The target is a nucleotidyltransferase domain-containing protein from Pseudomonas.

Target sequence: MINSYKEDLSYKEDLLIYGFGSYFNGRTEFQDIDLLIVHDNTDEKSCTFAIKLKEIFSTQINDAHISILSKKEVMQLDFIRKSKSILIGSVSSNAMSIEAIAIREKIIGQHPAPSRNTHNVEM

Starting minibinder sequence: MKIEVRYPRPPKDIPPEKLAKYVEKAIEIVKEEVEEDENAEIVVISDNLYIFFPNGEMKQYRLQ

Predicted structure:
């Protein structure tokens, strides 16, 4: 019955999700999960997708600190190289809620519970 | 030194008055963390300050 809302398919993008900072770069002590969302451009719809995805991740990932840049801004700042960001995955603007869950699981899996204990004291 | 401010447009997710406050705080931090003759690149994105040093090191600060 609800023939769901026809979205304008010409207005789809894939948003890229990068991680950086100590959580992703092998330090044993970290306080925050640093994420970067890269979206296509500064047009209103692209910015809205990025802001929406930031809101989704903020509710799903505790202690996430999320930055948003367009592809052009990433290039102009050379941010990926300078921050040593790693690509976690991408999220389609047409399926953000579902695909954000998969990205969240990749993020959480960066620091699985240690099997040991005390003899690998890290913090 | 050059400070660049980035945020999504439109819609903006940070009110201008908060952004101005973040930039003021960033300037205070830079004065303490960057030597006068360092060629550091300073970028404010949303509520985060990033300082990229010529040696490849990066420092990050929350501005909230």
């Amino acid at each position: 019955m609800i023939n769901s809302y026809k979205e304008d398919l010409s207005y789809k993008e894939d948003l890229l999700i990068y991680g950086f900072g100590s959580y992703f770069n092998g330090r044993t002590e970290f306080q925050d999960i640093d994420l970067l969302i890269v979206h296509d451009n500064t047009d209103e719809k692209s910015c809205t997708f990025a802001i929406k995805l930031k809101e989704i991740f903020s509710t799903q990932i505790n202690d996430a600190h999320i930055s948003i840049l367009s592809k052009k801004e990433v290039m102009q700042l050379d941010f990926i190289r300078k921050s040593k960001s790693i690509l976690i995955g991408s999220v389609s603007s047409n399926a953000m809620s579902i695909e954000a869950i998969a990205i969240r699981e990749k993020i959480i899996g960066q620091h699985p519970a240690p099997s040991r204990n005390t003899h690998n004291v890290e913090m | 030194m050059k400070i660049e401010v980035r945020y999504p447009r439109p819609p903006k997710d940070i009110p201008p008055e908060k952004l101005a406050k973040y930039v003021e705080k960033a300037i205070e931090i830079v004065k303490e963390e960057v030597e006068e003759d360092e060629n550091a690149e300073i970028v404010v994105i949303s509520d985060n300050l990033y300082i990229f040093f010529p040696n490849g090191e990066m420092k990050q600060y929350r501005l909230q």

Every structure and every effect on binding described here comes from a prediction model's assessment of the interface, not from measurement.

## Design 1

What does Arg6→Gln + Pro10→Ile + Phe52→Leu do to the starting binder? Arg6 packs against target Leu69, forms a salt bridge with Glu73 and hydrogen-bonds to Gln76. Pro10 rests on target Glu44, and Phe52 on target Phe79 and Lys82.

The combination is computed to be highly unfavorable, so the starting design remains the parent. The variant cannot be placed reliably. Losing a charge, a rigid loop residue and an aromatic ring together may remove too much support.

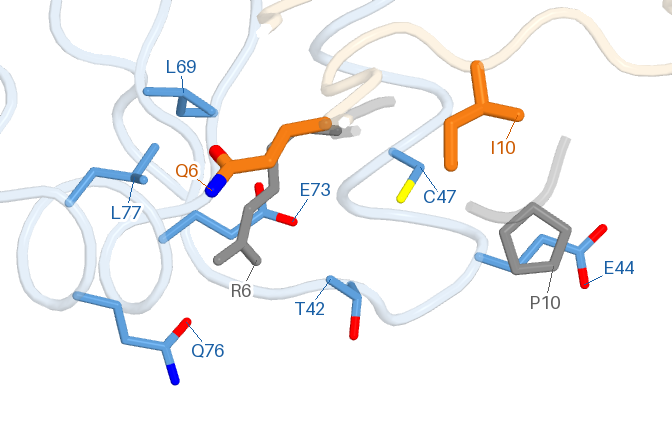
Pro10→Ile and Arg6→Gln overlaid on the parent's pose near target Glu44, Leu69 and Glu73, with old side chains gray, new ones orange and target residues blue. Dashes in these pictures mark polar contacts in a single prediction; only those that persist from model to model count as bonds in the text.

## Design 2

How does Glu4→Asp + Arg9→Phe + Tyr50→Met fare? Glu4 grazes target Leu77, and loop residue Arg9 brushes the target from Thr42 to Cys47. Tyr50, on the binder's third strand, packs against target Phe20 and Phe79 and hydrogen-bonds to Ser67.

These edits are predicted to strengthen binding, and this design becomes the parent. In a shifted pose, Phe9 lies against target Glu73, Gln76 and Leu77, Met50 keeps only Phe79, and Asp4 has no lasting contact. Binder Lys12 replaces Arg6 as the partner of target Glu73. The new packing around Phe9 may outweigh the losses.

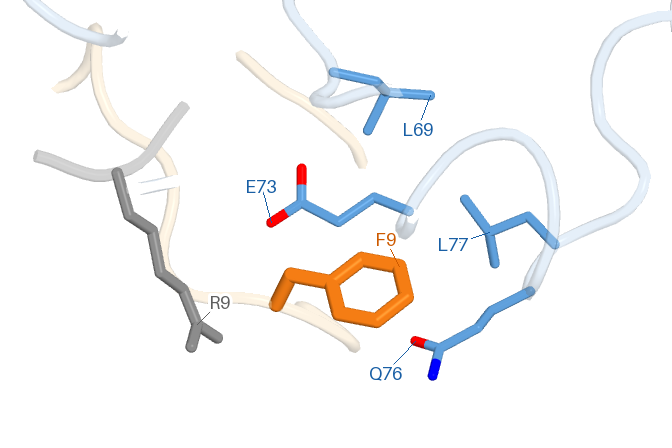
Arg9→Phe beside target Glu73, Gln76 and Leu77, with the old binder overlaid on the new pose.

## Design 3

What follows from Asp13→Phe + Val43→Leu? Loop residue Asp13 forms a salt bridge with target Lys54 and packs on Ile68, while Val43, on the second strand, only skims target Leu77.

The result is far inferior by the score and is dropped. Phe13 reaches target Glu44, Cys47 and Ile51, and Leu43 packs on Leu77 and Phe79. However, the pose shifts and binder Pro8 and Phe9 leave target Leu77. The added hydrophobic contact apparently cannot repay this and the lost salt bridge.

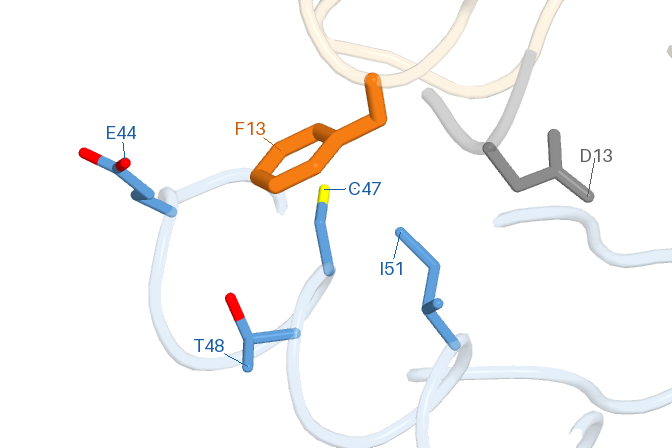
Asp13→Phe near target Glu44, Cys47 and Ile51, with the old binder overlaid on the new pose.

## Design 4

How does Asp4→Glu + Asp13→Glu + Phe53→Trp compare with the parent? Asp13 contacts target Lys54 and Ile68, whereas neither Asp4 nor Phe53 consistently touches the target.

The set is computed to be unfavorable, and the parent stays. Glu13 keeps the salt bridge to target Lys54 and packs on Ile51 instead, while Glu4 and Trp53 make no stable contact. The contacts offer no clear explanation.

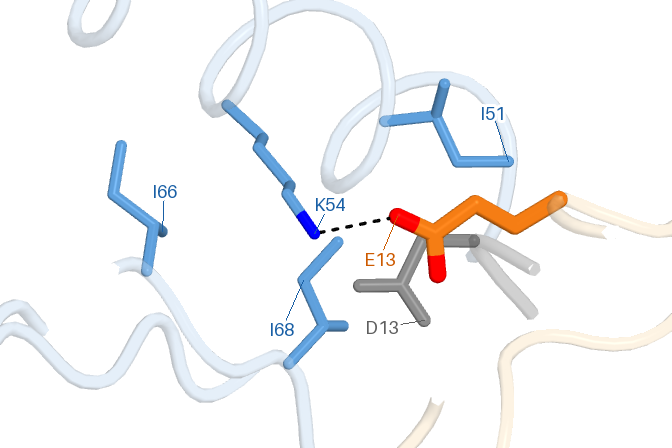
Asp13→Glu beside target Ile51, Lys54 and Ile68.

## Design 5

What happens with Asp13→Glu + Met50→Ala + Phe52→Tyr? Asp13 pairs with target Lys54. On the binder's third strand, Met50 covers target Phe79, and Phe52 lies against Lys82 and Ser83.

Predicted binding weakens sharply, and the edits are discarded. No dependable pose emerges. Alanine is probably too small to cover target Phe79, though the other edits may contribute.

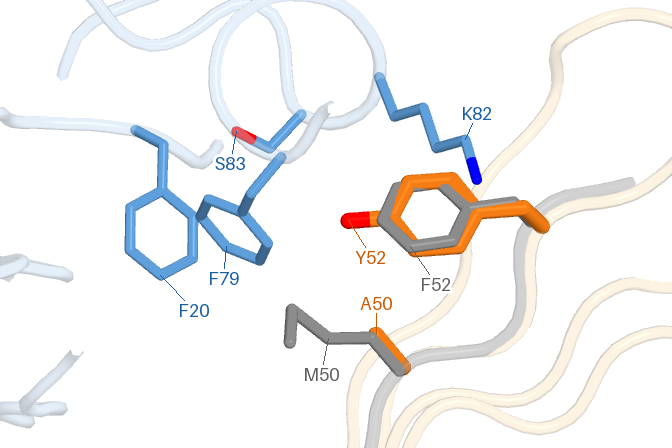
Phe52→Tyr and Met50→Ala overlaid on the parent's pose near target Phe20, Phe79, Lys82 and Ser83.

## Design 6

What is the effect of Lys12→Ala + Ile45→Gln? Loop residue Lys12 packs on target Cys47 and forms a salt bridge with Glu73. Ile45, on the second strand, sits against target Ser67, Leu69 and Phe79.

By the score, this design is greatly inferior to the parent, which is kept. Its position on the target is uncertain. A polar amide likely suits the hydrophobic Leu69 and Phe79 poorly, and alanine cannot form the salt bridge.

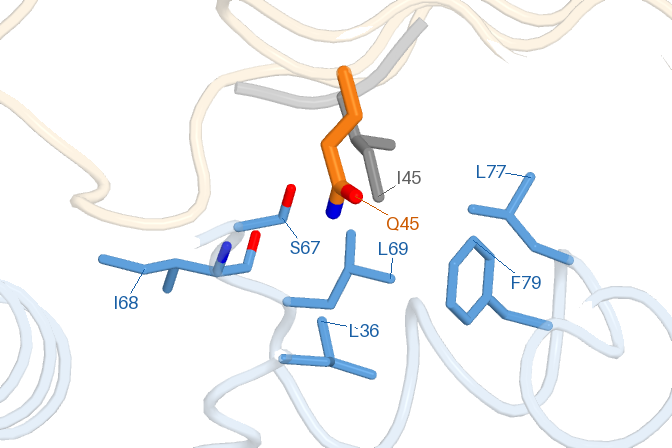
Ile45→Gln overlaid on the parent's pose near target Ser67, Leu69 and Phe79.

## Design 7

What comes of Ser46→Leu + Asp47→Tyr, in the loop between the binder's second and third strands? Ser46 touches target Ser67 and hydrogen-bonds to the backbone of Ile68. Asp47 hydrogen-bonds to target His65.

The pair is computed to be very unfavorable and is not kept. The model finds no convincing placement. Two bulky side chains may crowd a loop that meets the target's strand through small polar groups.

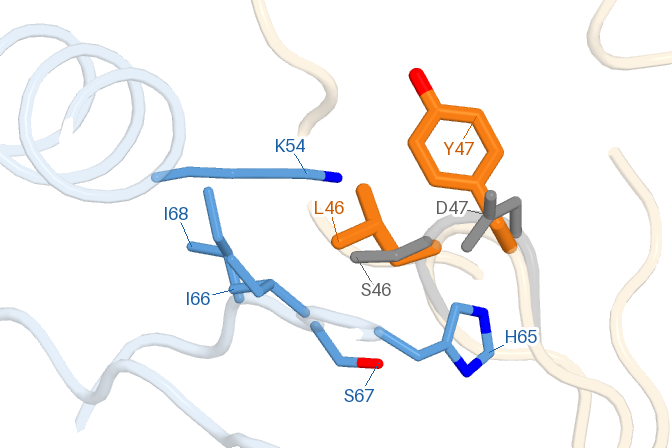
Ser46→Leu and Asp47→Tyr overlaid on the parent's pose near target His65, Ser67 and Ile68.

## Design 8

How does the binder respond to Phe9→Arg + Asp47→Glu + Leu49→Ala? Phe9 packs on target Glu73, Gln76 and Leu77, and Asp47 hydrogen-bonds to target His65. Leu49, on the third strand, has no regular target contact.

Binding is predicted to weaken greatly, so the parent stands. Arg9 only grazes target Glu73, Glu47 only grazes Lys54, and Ala49 remains out of contact. Binder Asp13 and Ser46 also lose packing. These losses may matter in this pose, and shrinking Leu49 could loosen the binder's own fold.

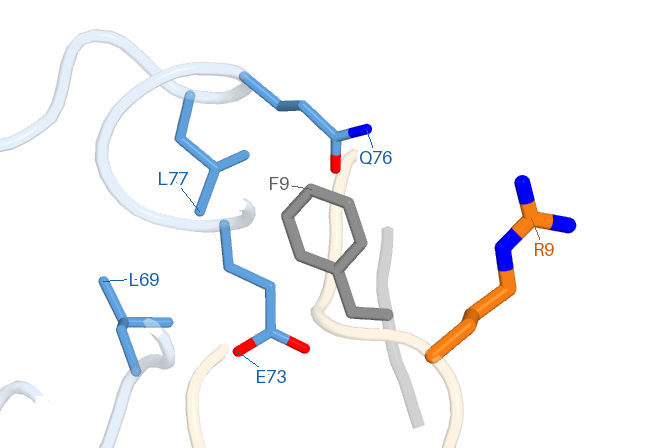
Phe9→Arg beside target Glu73, Gln76 and Leu77.

## Design 9

Where does Asp13→Phe + Ser46→Trp + Met58→Gln lead? Asp13 pairs with target Lys54, and Ser46 hydrogen-bonds to the backbone of target Ile68. Met58, on the fourth strand, packs on target Phe20 and Ser83.

It gives a design far inferior by the score, which is set aside. The pose changes, with Phe13 on target Cys47 and Ile51, and Trp46 also on Ile51. Gln58 hydrogen-bonds to the backbone of target Ser83 but leaves Phe20. As in design 3, an aromatic residue at 13 seems a poor trade for the salt bridge.

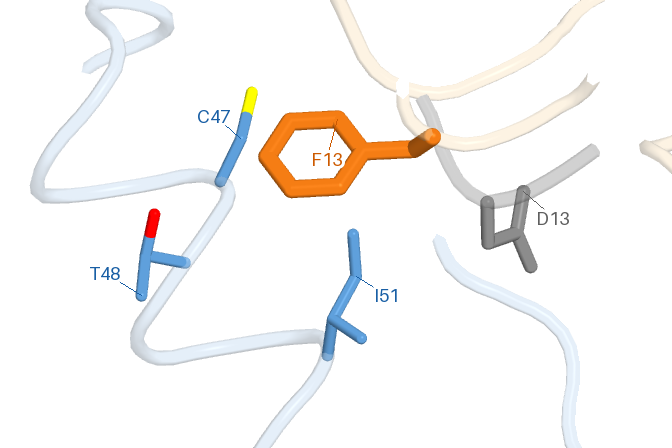
Asp13→Phe near target Cys47, Thr48 and Ile51, with the old binder overlaid on the new pose.

## Design 10

What does Met50→Phe + Gln60→Lys change? Met50 packs on target Phe79. Gln60, on the fourth strand, touches target Phe20 and hydrogen-bonds to Asp34.

The change is computed to be favorable, making this design the parent. Phe50 contacts both target Phe20 and Phe79. Lys60 forms salt bridges with target Asp32 and Asp34 and hydrogen-bonds to His65. A ring against aromatic residues and a positive charge beside acids are both plausible gains, but their shares cannot be separated.

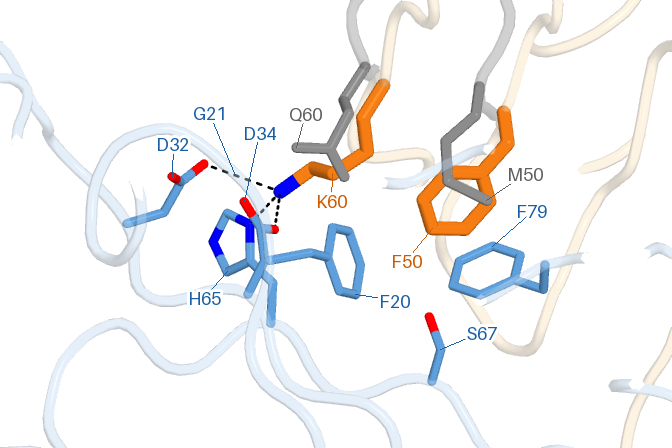
Gln60→Lys and Met50→Phe with target Phe20, Asp32, Asp34, His65 and Phe79.

## Design 11

How does Phe9→Arg + Asp13→Glu + Phe50→Tyr turn out? In the current parent, Phe9 merely brushes target Thr42 and Cys47. Asp13 packs on target Ile51 and pairs with Lys54, and Phe50 lies against target Phe20 and Phe79.

This design is superior by the score and takes over as the parent. Arg9 and Glu13 make the same contacts as their predecessors. Tyr50 keeps the aromatic packing and adds a hydrogen bond to target Ser67, a likely source of the gain. Unlike in design 8, Phe9 has little packing to lose.

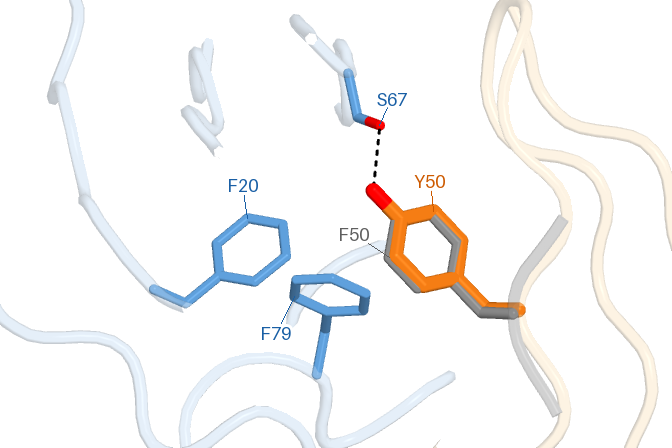
Phe50→Tyr beside target Phe20, Ser67 and Phe79.

## Design 12

What about Lys60→Ser + Arg62→Asn, both on the fourth strand? Lys60 forms a salt bridge with target Asp34 and hydrogen-bonds to His65, on which Arg62 also packs.

Predicted binding is essentially unchanged, and the parent is retained. Ser60 hardly reaches target Asp34, while Asn62 still packs on His65. Binder Asn48 gains a hydrogen bond to the backbone of target Ile66, which may offset the loss. The Lys60 salt bridge thus appears dispensable in this combination.

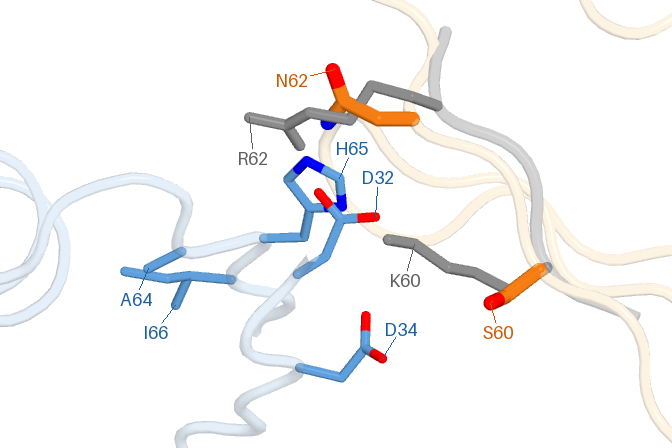
Lys60→Ser and Arg62→Asn near target Asp32, Asp34 and His65.

## Design 13

What results from Asp47→Trp + Asn48→Gln + Arg62→Gln? Asp47 now forms a salt bridge with target Lys54. Asn48, on the third strand, hydrogen-bonds to target Ser67, and Arg62 packs on target His65.

These edits are computed to be strongly unfavorable and are left behind. Trp47 and Gln62 have no persistent target contact, and Gln48 hydrogen-bonds to His65 instead. Binder Arg6 also loses its salt bridge to target Glu73. Disrupting the polar links along the target's strand and to Lys54 probably accounts for some of the drop.

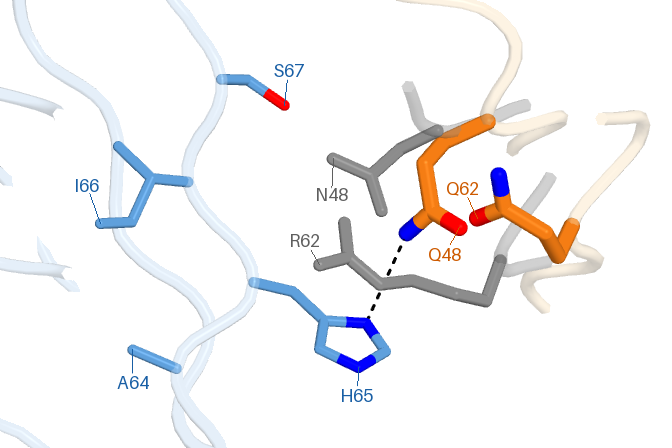
Asn48→Gln and Arg62→Gln near target His65, Ile66 and Ser67.

## Design 14

How does Pro11→Gln + Val43→Leu + Lys60→Leu perform? Loop residue Pro11 rests on target Thr48, Val43 packs on target Leu77, and Lys60 bonds to target Asp34 and His65.

The trio is predicted to weaken binding substantially, leaving the parent in place. Gln11 hydrogen-bonds to target Thr48 and reaches Ile51, and Leu43 adds Phe79. Leu60 keeps only packing, and binder Ser46 loses its hydrogen bond to target Ile68. A more flexible loop or a nonpolar group against target Asp34 may outweigh the added contacts.

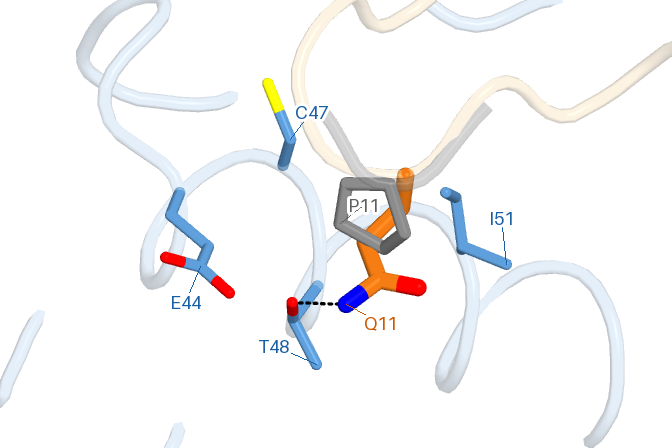
Pro11→Gln beside target Thr48 and Ile51.

## Design 15

What does Arg9→Tyr + Phe52→Leu do? Arg9 lies at the fringe of the interface near target Thr42 and Cys47, while Phe52 packs on target Phe79 and Lys82.

The score marks this design as inferior, so it is not carried forward. Tyr9 stays peripheral, and Leu52 retains target Lys82 but loses Phe79. Although binder Met58 now touches Phe79, it probably does not replace the ring's packing.

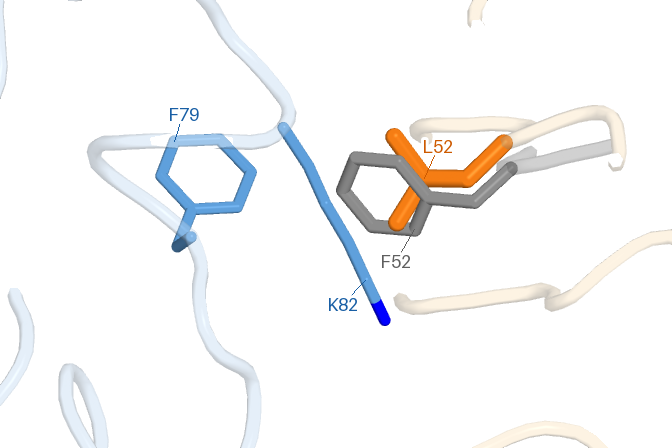
Phe52→Leu beside target Phe79 and Lys82.

## Design 16

What is the outcome of Glu13→Asp + Tyr50→Phe + Lys60→Val? Glu13 contacts target Ile51 and Lys54. Tyr50 packs on target Phe20 and Phe79 and hydrogen-bonds to Ser67, while Lys60 bonds to target Asp34 and His65.

A large weakening of binding is predicted, and the parent holds. Asp13 keeps both contacts. Phe50 still packs but cannot hydrogen-bond to target Ser67, and Val60 only grazes Phe20 and Asp34. Giving up polar bonds at both positions is the likely cost.

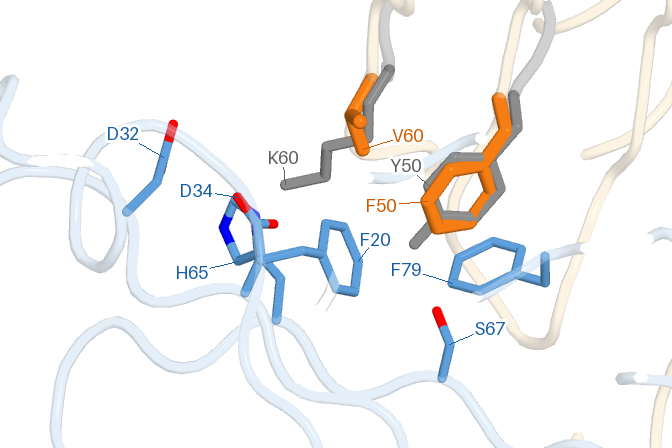
Tyr50→Phe and Lys60→Val with target Phe20, Asp34, His65, Ser67 and Phe79.

## Design 17

How does Lys12→Thr + Glu13→Asp + Glu41→Pro fare? Lys12 now just skims target Ile51, and Glu13 pairs with target Lys54. Glu41, on the second strand, forms a salt bridge with target Lys82.

The edits are computed to be severely unfavorable and are dropped, with no trustworthy pose to inspect. Proline is the main suspect, since it removes the charge and lacks the backbone NH used in strand pairing.

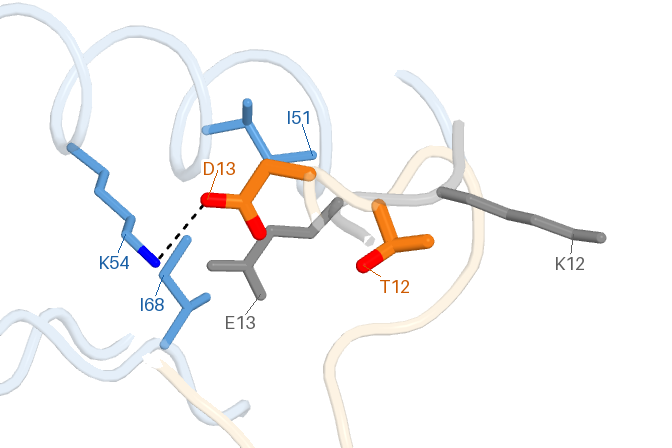
Glu13→Asp and Lys12→Thr near target Ile51, Lys54 and Ile68.

## Design 18

What happens with Phe52→Tyr + Lys60→Arg + Arg62→Leu? Phe52 packs on target Phe79 and Lys82, Lys60 engages target Asp34 and His65, and Arg62 lies against His65.

This variant is much inferior by the score, and the parent remains. Its placement is unresolved, so the cause is unclear. Tyr52 also appears in design 5, hinting that an added hydroxyl fits poorly here, but neither design isolates it.

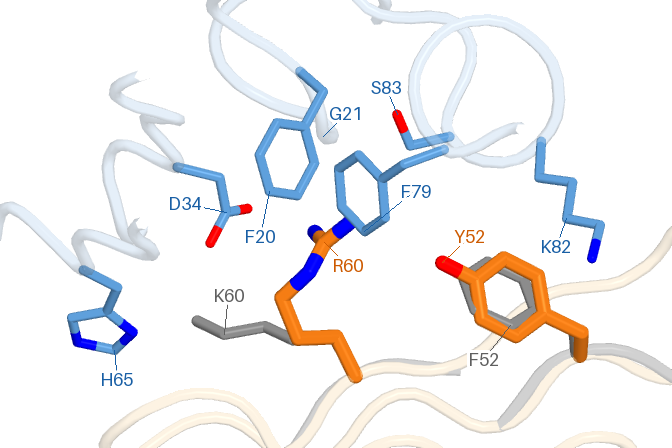
Lys60→Arg and Phe52→Tyr overlaid on the parent's pose near target Asp34, His65, Phe79 and Lys82.

## Design 19

What does Ile45→Arg + Asp47→Ser bring? Ile45 packs on target Ser67, Leu69 and Phe79, and Asp47 forms a salt bridge with target Lys54.

The pair is predicted to weaken binding markedly and is not adopted. Arg45 hydrogen-bonds to the backbone of target Ile68 and keeps Leu69 but loses Phe79. Ser47 has no lasting contact, and binder Pro8 leaves target Cys47 and Ile51. As with Gln45, a polar side chain seems ill suited to this hydrophobic patch.

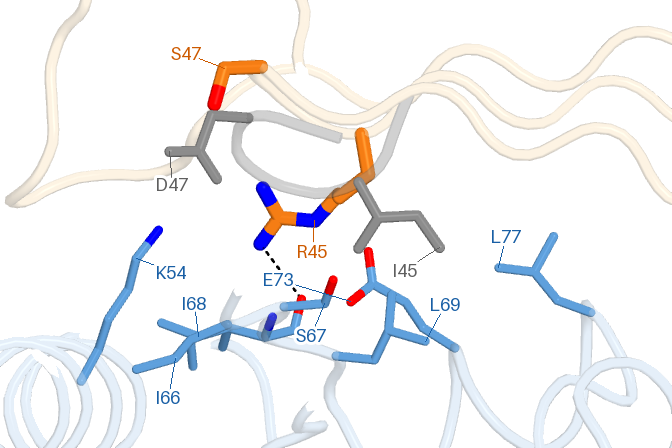
Ile45→Arg and Asp47→Ser near target Lys54, Ile68, Leu69 and Phe79's neighbor Leu77.

## What the predictions favor

Design 11 is the best overall: MKIDVRYPRPPKEIPPEKLAKYVEKAIEIVKEEVEEDENAEIVVISDNLYIFFPNGEMKKYRLQ

It has a confidently modelled interface and is far superior to the start by the score. With Arg9 and Tyr50 restored, its net edits are Glu4→Asp + Asp13→Glu + Gln60→Lys.

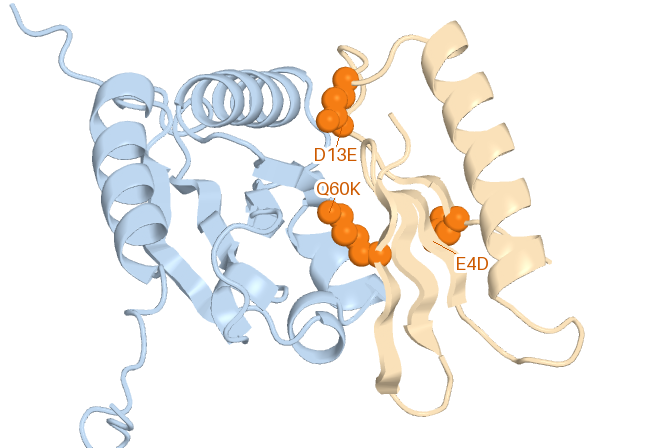
The final complex, with the target pale blue, the binder pale orange and side chains that differ from the start shown as orange spheres.

The predictions favor hydrophobic cover for target Phe20, Leu69, Leu77 and Phe79, supplied by binder Val43, Ile45, Tyr50, Phe52 and Met58. Tyrosine suits position 50 because it can both pack and hydrogen-bond to target Ser67. Binder Pro8 and Pro11 rest on the target helix bearing Cys47, Thr48 and Ile51, while the small polar Ser46 and Asn48 bond to target Ile68 and Ser67.

Around this core, the favored charges complement the target's: acids at binder positions 13 and 47 for Lys54, Glu41 for Lys82, and Arg6 for Glu73. Binder Lys60 suits target Asp34 and His65, although serine there is tolerated alongside Asn62.

Because edits always come in groups, the cautions are inferences. The predictions disfavor polar residues at binder position 45, bulky ones at 46 and 47, phenylalanine at 13, alanine at 50, leucine at 43, leucine or tyrosine at 52, aliphatic residues at 60 and proline at 41.